Client: An exposed phenylalanine on a helix stands out at this site on the ribonuclease P protein component from Alteromonadales. The binder is a nanobody, numbered sequentially along its chain.

The target reads: MGENSFSRELRLLTPTHFEFVFKNATPAVSPNLTLLARHNDSPNPRLGITVAKKRVKKAHDRNRIKRIVRESFRNHQQSLPNIDIVVVGKSGLDKLSNQELFLVLSKLWKKLAKRCEKSQ

The starting nanobody reads: QVQLQESGGGLVQAGGSLRLSCAASGTNFRILLFGWYRQAPGKERELVASIYNPTSTDYADSVKGRFTISRDNAKNTVYLQMNSLKPEDTAVYYCAVLAPFLSRRFEVDEYWGQGTQVTVSS

Modelled complex:
Amino acid sequence: MGENSFSRELRLLTPTHFEFVFKNATPAVSPNLTLLARHNDSPNPRLGITVAKKRVKKAHDRNRIKRIVRESFRNHQQSLPNIDIVVVGKSGLDKLSNQELFLVLSKLWKKLAKRCEKSQ
Amino acid sequence: QVQLQESGGGLVQAGGSLRLSCAASGTNFRILLFGWYRQAPGKERELVASIYNPTSTDYADSVKGRFTISRDNAKNTVYLQMNSLKPEDTAVYYCAVLAPFLSRRFEVDEYWGQGTQVTVSS
């Protein structure tokens, strides 16, 4: 607890949270990850992650991916608008190295921020 | 669960136009995002265009102003209007969709068509 515990106010946890985003999202697409985002009424950006067992079979790999996504989100948090973001894992995601994941995510956060600024 | 059928590919002269279509069918699905991708021989598959809703579209820089993506939700169909075609647009074009499993909360997956060849002669 304490060390890097992801604050609950920054998390999208329920089907209702995810459905809010799904109803009217701005996407940022890459081969192995798609981010879906929608402006919220919160003072913070918030993050939800879905990585299907069908796509990433080993629990360790799913946990690794989620850890990296959360760390990358925290590192870019100040540059993001107040949007709810759902990260969707796609085919081949488990084959990316930690470095490749950080690089892809860095590009996707920036793309998303730019697109959400324009859609206001 | 979701089956995709592309159509509209073929051979066309440079400067010409083609319209690709992709119809989605199946049970227990809802489509969040349609995408068109392409893969030229020896190259990696790249995103060409995507559409979430009429105001949430995205295009590769190489096709902006020439290609237009649109969707018909009543028919679960996506279109790619390709104008001012160039030889470098030659590729297999794939339709893909992002759709949740309606019977499984939170799970979202991506489904792919078989592809349709577009060849642009100089």

Consultant: That is target Phe22, which the binder's Leu32, Tyr52 and Val108 all touch. Every structure and binding effect discussed here is computed, not measured.

Client: Round one makes Tyr52Ala in CDR2, with Ala99Val and Arg105Gly in CDR3. What do the old residues do?

Consultant: Tyr52 hydrogen-bonds to the backbone of target Phe22 and rests against Ala25, Pro27 and Leu36. Arg105 grazes target Pro15, and Ala99 has no lasting contact. The trio is predicted to be beneficial and becomes the best design so far, the base for what follows. Ala52 touches only target Pro27, but binder Pro100 and Leu102 now reach Phe22, and Leu102 also meets Glu19. Removing bulk may let CDR3 settle closer, though no single substitution can be credited.

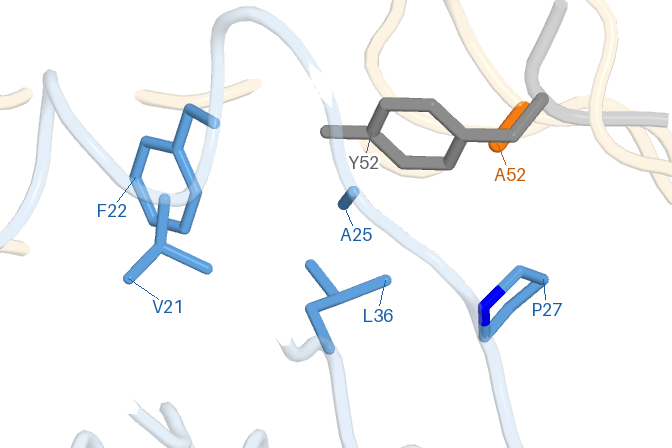
Tyr52Ala near target Phe22, Ala25, Pro27 and Leu36, with the old side chain gray, the new one orange and target residues blue. Each close-up shows one of several predicted models, with close polar atoms joined by dashes; the text counts only contacts that most of the models share.

Client: What about Leu33Ile in CDR1 with Val108Ile in CDR3?

Consultant: Leu33 touches target Pro27, and Val108 sits against target Phe22, Thr50 and Val88. Predicted affinity falls sharply. Ile33 adds target Leu36 and Ile108 keeps the same partners, while binder Leu102 loses Glu19. The altered shapes may fit poorly despite similar chemistry.

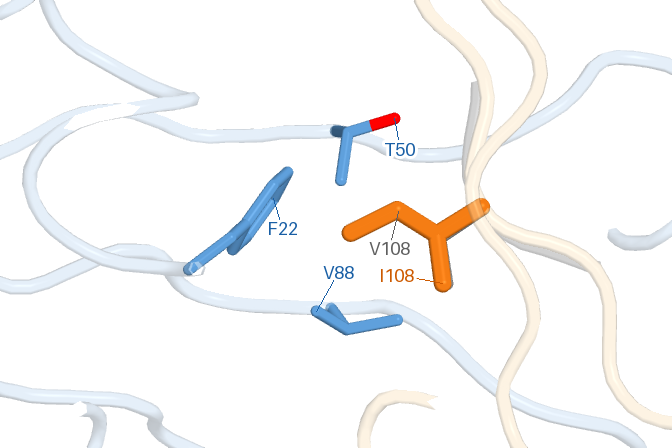
Val108Ile beside target Phe22, Thr50 and Val88.

Client: And Val108Ile with Pro54Gly in CDR2?

Consultant: Pro54 has no stable partner, and Val108 lies by target Phe22, Thr50 and Val88. This ranks worse. The contacts are unchanged and offer no explanation.

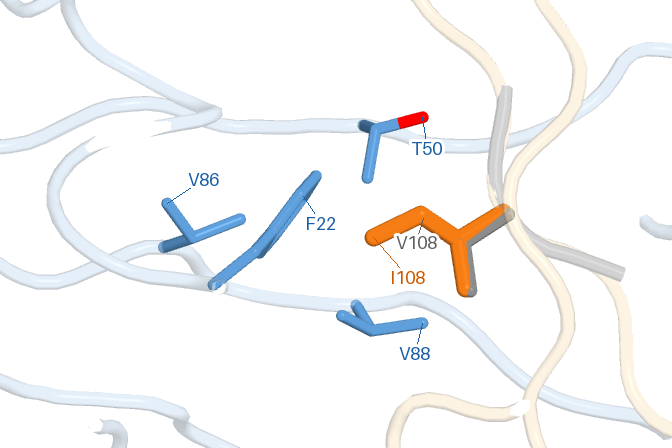
Val108Ile among target Phe22, Thr50, Val86 and Val88.

Client: Next come Leu33Ile, Ser56Gly in CDR2 and Leu98Ile in CDR3.

Consultant: Leu33 meets target Pro27, Ser56 brushes Ala25 through Pro27, and Leu98 rests on Thr34. The set is predicted to be strongly deleterious. Ile33 trades Pro27 for Leu36, Gly56 only skims Pro27, Ile98 keeps Thr34, and binder Glu107 leaves target Ala52. Branching near the backbone may disturb packing against these strands.

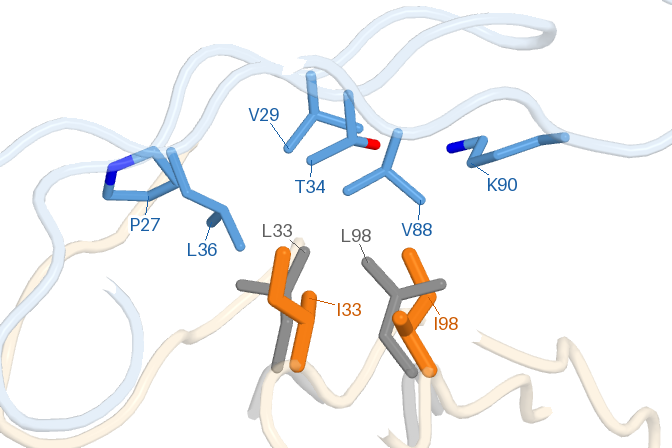
Leu33Ile and Leu98Ile near target Pro27, Thr34 and Leu36.

Client: How do Pro54Asp, Glu107Leu and Asp109Leu fare?

Consultant: Pro54 is free of steady contacts. In CDR3, Glu107 touches target Ala52, and Asp109 forms salt bridges with target Lys54 and Arg55. The variant is inferior by the score. Asp54 gains a hydrogen bond to target Thr26, and the leucines keep those neighbors but cannot pair charges. Binder Arg30 also loses its bridge to target Glu19, so weaker electrostatics may contribute.

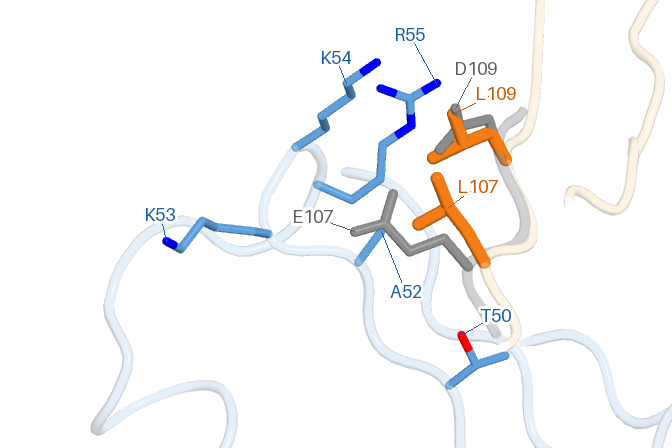
Asp109Leu and Glu107Leu beside target Ala52, Lys54 and Arg55.

Client: Suppose Asn28Gly in CDR1 accompanies Val108Ile.

Consultant: Asn28 makes no lasting contact, while Val108 has its usual target partners, Phe22, Thr50 and Val88. Predicted affinity falls, with no change in contacts. All three variants containing Ile108 lose ground, hinting that the extra carbon crowds this spot, though it never appears alone.

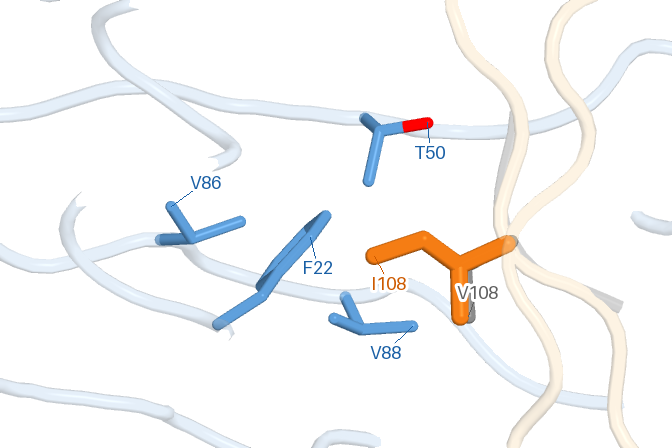
Val108Ile facing target Phe22, Thr50 and Val88.

Client: What happens with Leu33Ala, Leu98Phe and Asp109His?

Consultant: These replace the residues on target Pro27, Thr34 and the Lys54–Arg55 pair, respectively. The design ranks far worse. No reliable binding arrangement emerges, so new contacts cannot be read. Disturbing three contact points together may be too much.

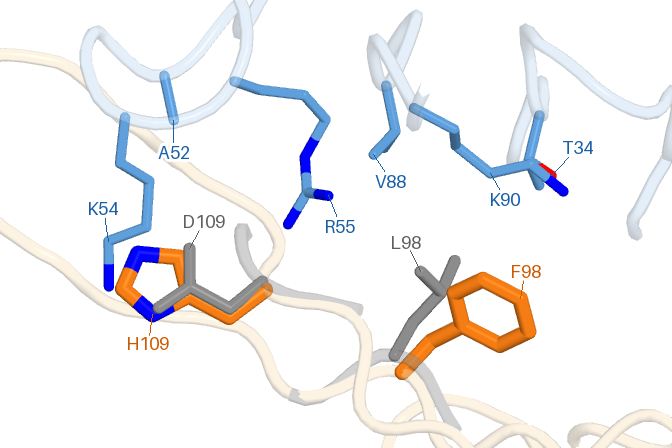
Asp109His and Leu98Phe, overlaid on the earlier design's pose, near target Thr34, Lys54 and Arg55.

Client: And Thr55Ser in CDR2 with Phe106Tyr in CDR3?

Consultant: Thr55 has no regular partner. Phe106 covers target Leu13, Thr14, Pro15 and Phe18, and its backbone hydrogen-bonds to Thr50. The pair is predicted to be neutral and is not kept. Tyr106 retains Pro15, Phe18 and the hydrogen bond, which may be enough, and binder Asn53 gains a backbone bond with target Ala25.

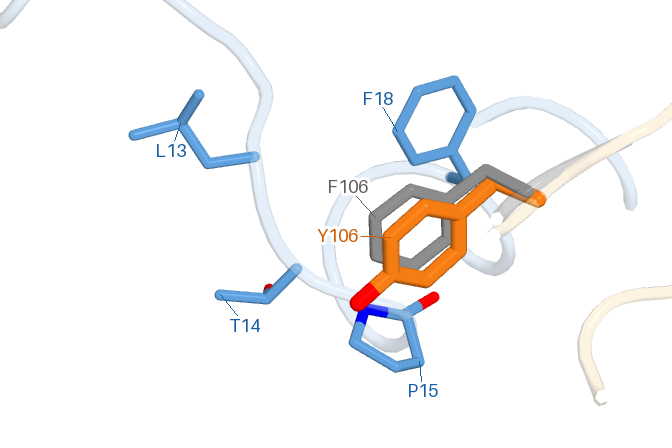
Phe106Tyr against target Leu13, Thr14, Pro15 and Phe18.

Client: What of Phe106Trp with Asp109Asn?

Consultant: Phe106 lies on that same patch, and Asp109 pairs with target Lys54 and Arg55. This is predicted to be harmless but no gain, so it is set aside. Trp106 spreads to target Glu19 and Phe22, both of which binder Leu102 loses, and Asn109 gives up the salt bridges. Gains and losses may cancel.

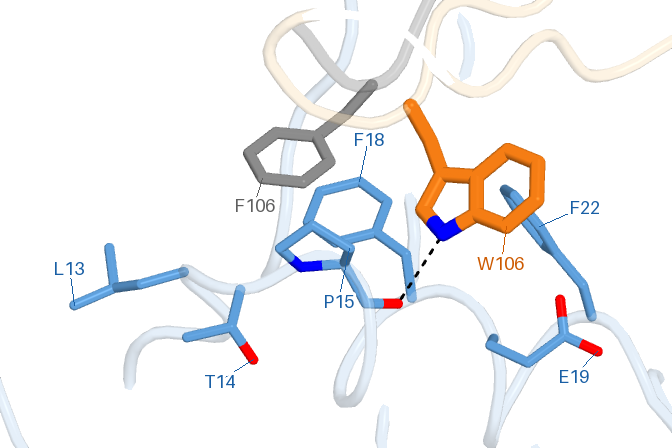
Phe106Trp near target Pro15, Phe18, Glu19 and Phe22.

Client: The next round stays within CDR2: Ala52Val, Pro54Tyr and Thr57Asp.

Consultant: Ala52 touches target Pro27, Pro54 nothing consistently, and Thr57 just reaches target Arg115. The combination is predicted to be harmful. Val52 adds target Ala25, Asp57 bonds to Arg115 through its backbone, and Tyr54 finds no partner. Those added contacts don't account for the decline.

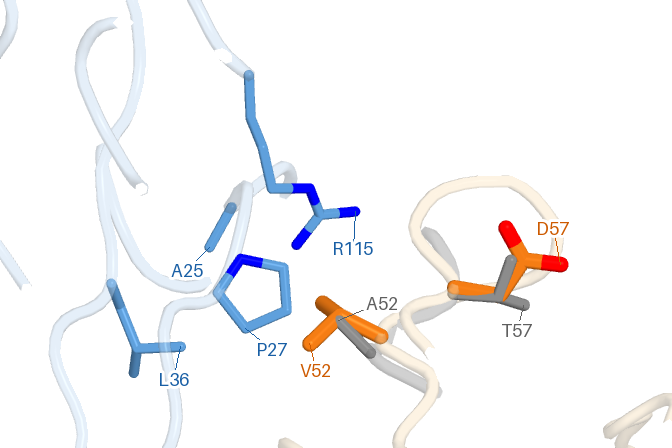
Ala52Val and Thr57Asp near target Ala25, Pro27 and Arg115.

Client: How about Leu102Phe and Glu110Val, both in CDR3?

Consultant: Leu102 lies against target Glu19 and Phe22, and Glu110 forms a salt bridge with target Lys90. Predicted affinity falls steeply, and the model cannot place the nanobody with confidence. Valine cannot pair with lysine, and phenylalanine may fit the helix badly; either could be responsible.

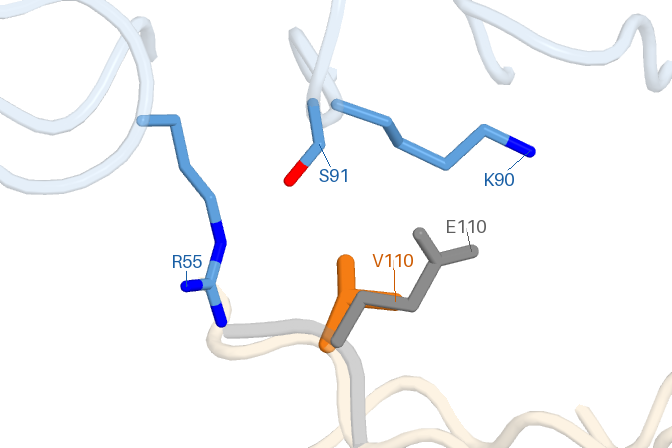
Glu110Val near target Arg55, Lys90 and Ser91.

Client: And Ala52Trp with Glu110Gln?

Consultant: Ala52 contacts target Pro27, and Glu110 holds target Lys90. The result ranks worse. Trp52 reaches target Thr26, Pro27 and Arg115, while Gln110 loses Lys90 and makes a backbone hydrogen bond to Arg55. The missing charge may matter, and the results at binder position 52 are consistent with a preference for something small.

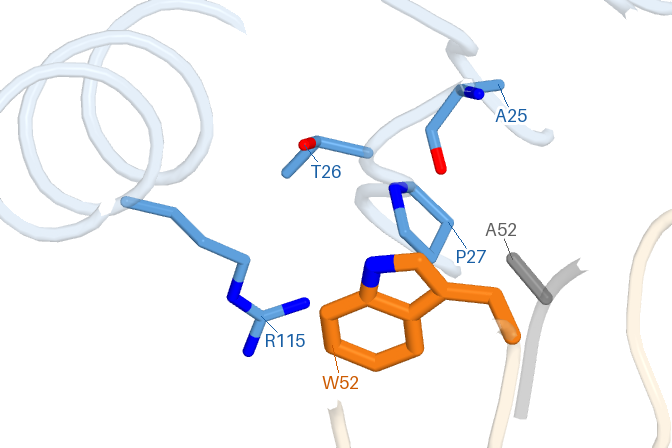
Ala52Trp beside target Thr26, Pro27 and Arg115.

Client: What follows from Leu33Arg, Asp58Glu in CDR2 and Leu102Tyr?

Consultant: Leu33 sits on target Pro27, Asp58 bridges to Lys111 and touches Arg115, and Leu102 covers Glu19 and Phe22. This variant is far inferior by the score. Glu58 bridges both basic residues, but Arg33 puts a charge against nonpolar Pro27 and Leu36, and Tyr102 touches only Pro15. Binder Ala52, Leu98 and Pro100 lose contacts too, suggesting that lost packing outweighs the extra bridge.

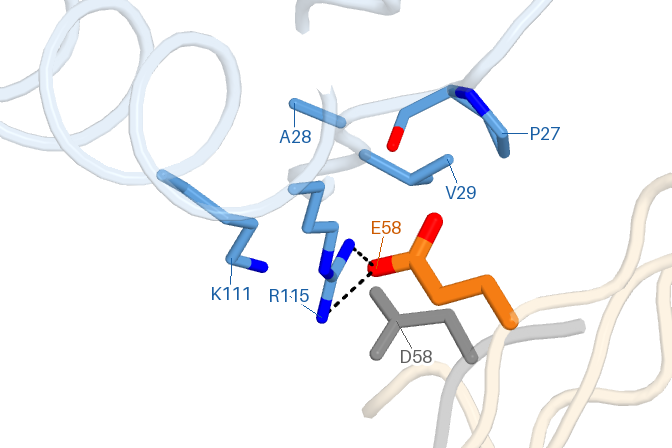
Asp58Glu near target Pro27, Lys111 and Arg115.

Client: Take Pro54Ile with Leu98Asn.

Consultant: Pro54 lacks a steady partner, and Leu98 leans on target Thr34. The pair is predicted to be very harmful. Neither new residue holds a contact. Asparagine is probably too short and polar for this strand surface, though Ile54 may share the blame.

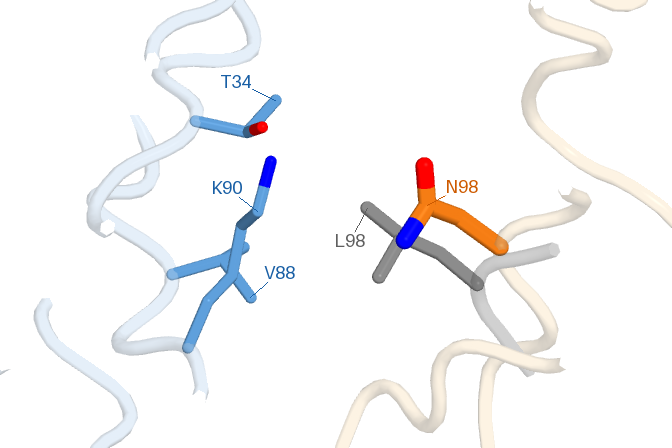
Leu98Asn near target Thr34, Val88 and Lys90.

Client: What about Leu32Ile in CDR1 and Ser50Leu in CDR2?

Consultant: Leu32 touches target Phe22, and Ser50 only skims target Pro27 and Val29. Predicted affinity rises, making this the best design so far. Ile32 adds target Leu36, Leu50 rests on Pro27 and Val29, and binder Asn53 gains a hydrogen bond to the Phe22 backbone. Fuller coverage of nonpolar surface is the likely reason.

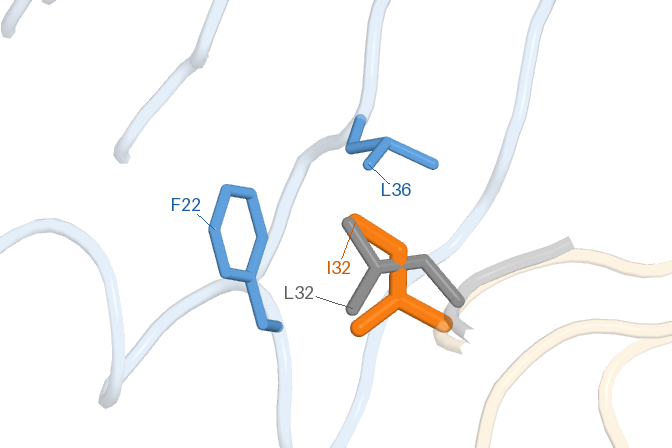
Leu32Ile beside target Phe22 and Leu36.

Client: On that design, how do Leu50Val and Leu98Trp do?

Consultant: Leu50 covers target Pro27 and Val29, and Leu98 meets Thr34. Together they are predicted to be helpful, and both join the best design so far. Val50 keeps its partners, while Trp98 reaches target Val88 and Lys90. Binder Leu33 shifts from Pro27 to Thr34, Ile32 loses Leu36, and framework Tyr37 hydrogen-bonds to the backbone of target Pro31. The interface seems to resettle, perhaps around the larger ring.

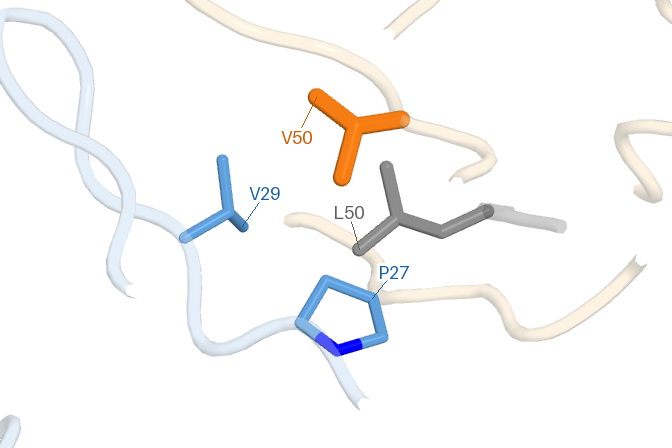
Leu50Val against target Pro27 and Val29.

Client: And Ser56Thr with Leu102Thr?

Consultant: Ser56 brushes target Ala25 through Pro27, and Leu102 now spans target Pro15, Phe18, Glu19 and Phe22. The change is predicted to be deleterious. Thr56 settles on Thr26 and Pro27, but Thr102 holds nothing, and binder Glu107 loses a salt bridge to target Lys53. Threonine is probably too small and polar to cover the helix.

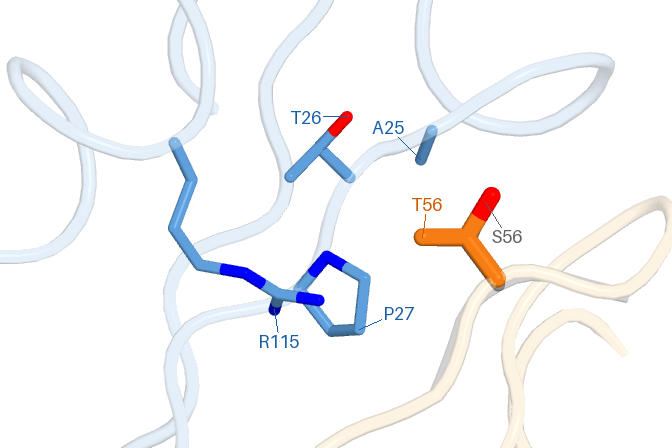
Ser56Thr near target Ala25, Thr26, Pro27 and Arg115.

Client: Which design is best overall?

Consultant: The one carrying Leu32Ile, Ser50Val, Tyr52Ala, Leu98Trp, Ala99Val and Arg105Gly. It ranks far better than the start, and its predicted interface is confident.

Its sequence is: QVQLQESGGGLVQAGGSLRLSCAASGTNFRIILFGWYRQAPGKERELVAVIANPTSTDYADSVKGRFTISRDNAKNTVYLQMNSLKPEDTAVYYCAVWVPFLSRGFEVDEYWGQGTQVTVSS

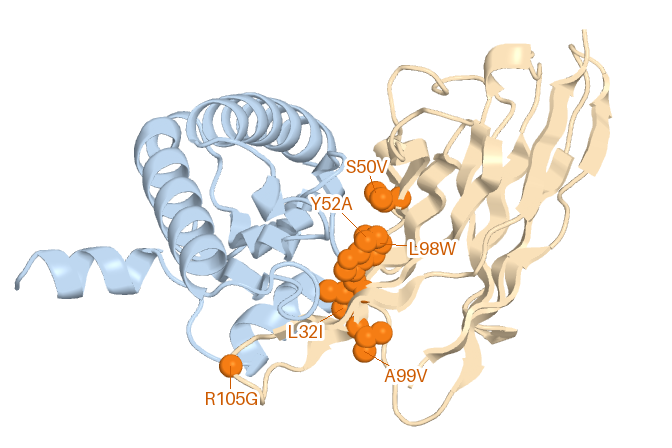
The final complex, with the target pale blue, the binder pale orange and side chains that differ from the start as orange spheres.

Client: So what does this target want from a binder?

Consultant: The predictions favor nonpolar cover of the helix from target Pro15 to Phe22, using binder Ile32, Pro100, Leu102 and an aromatic at 106. On the strands, they favor Val50 and a small Ala52 over target Pro27 and Val29, Leu33 on Thr34, and Trp98 on Val88 and Lys90.

Around that core, they favor complementary charges: binder Asp58 for target Lys111 and Arg115, Glu107 for Lys53, Glu110 for Arg55, and Arg30 for Glu19.

They argue against replacing binder Leu33, Leu102 or Pro54, enlarging Ala52 or Val108, removing the charge at 110, or putting a short polar residue at 98. Because the substitutions always come in groups, each of these preferences is an inference.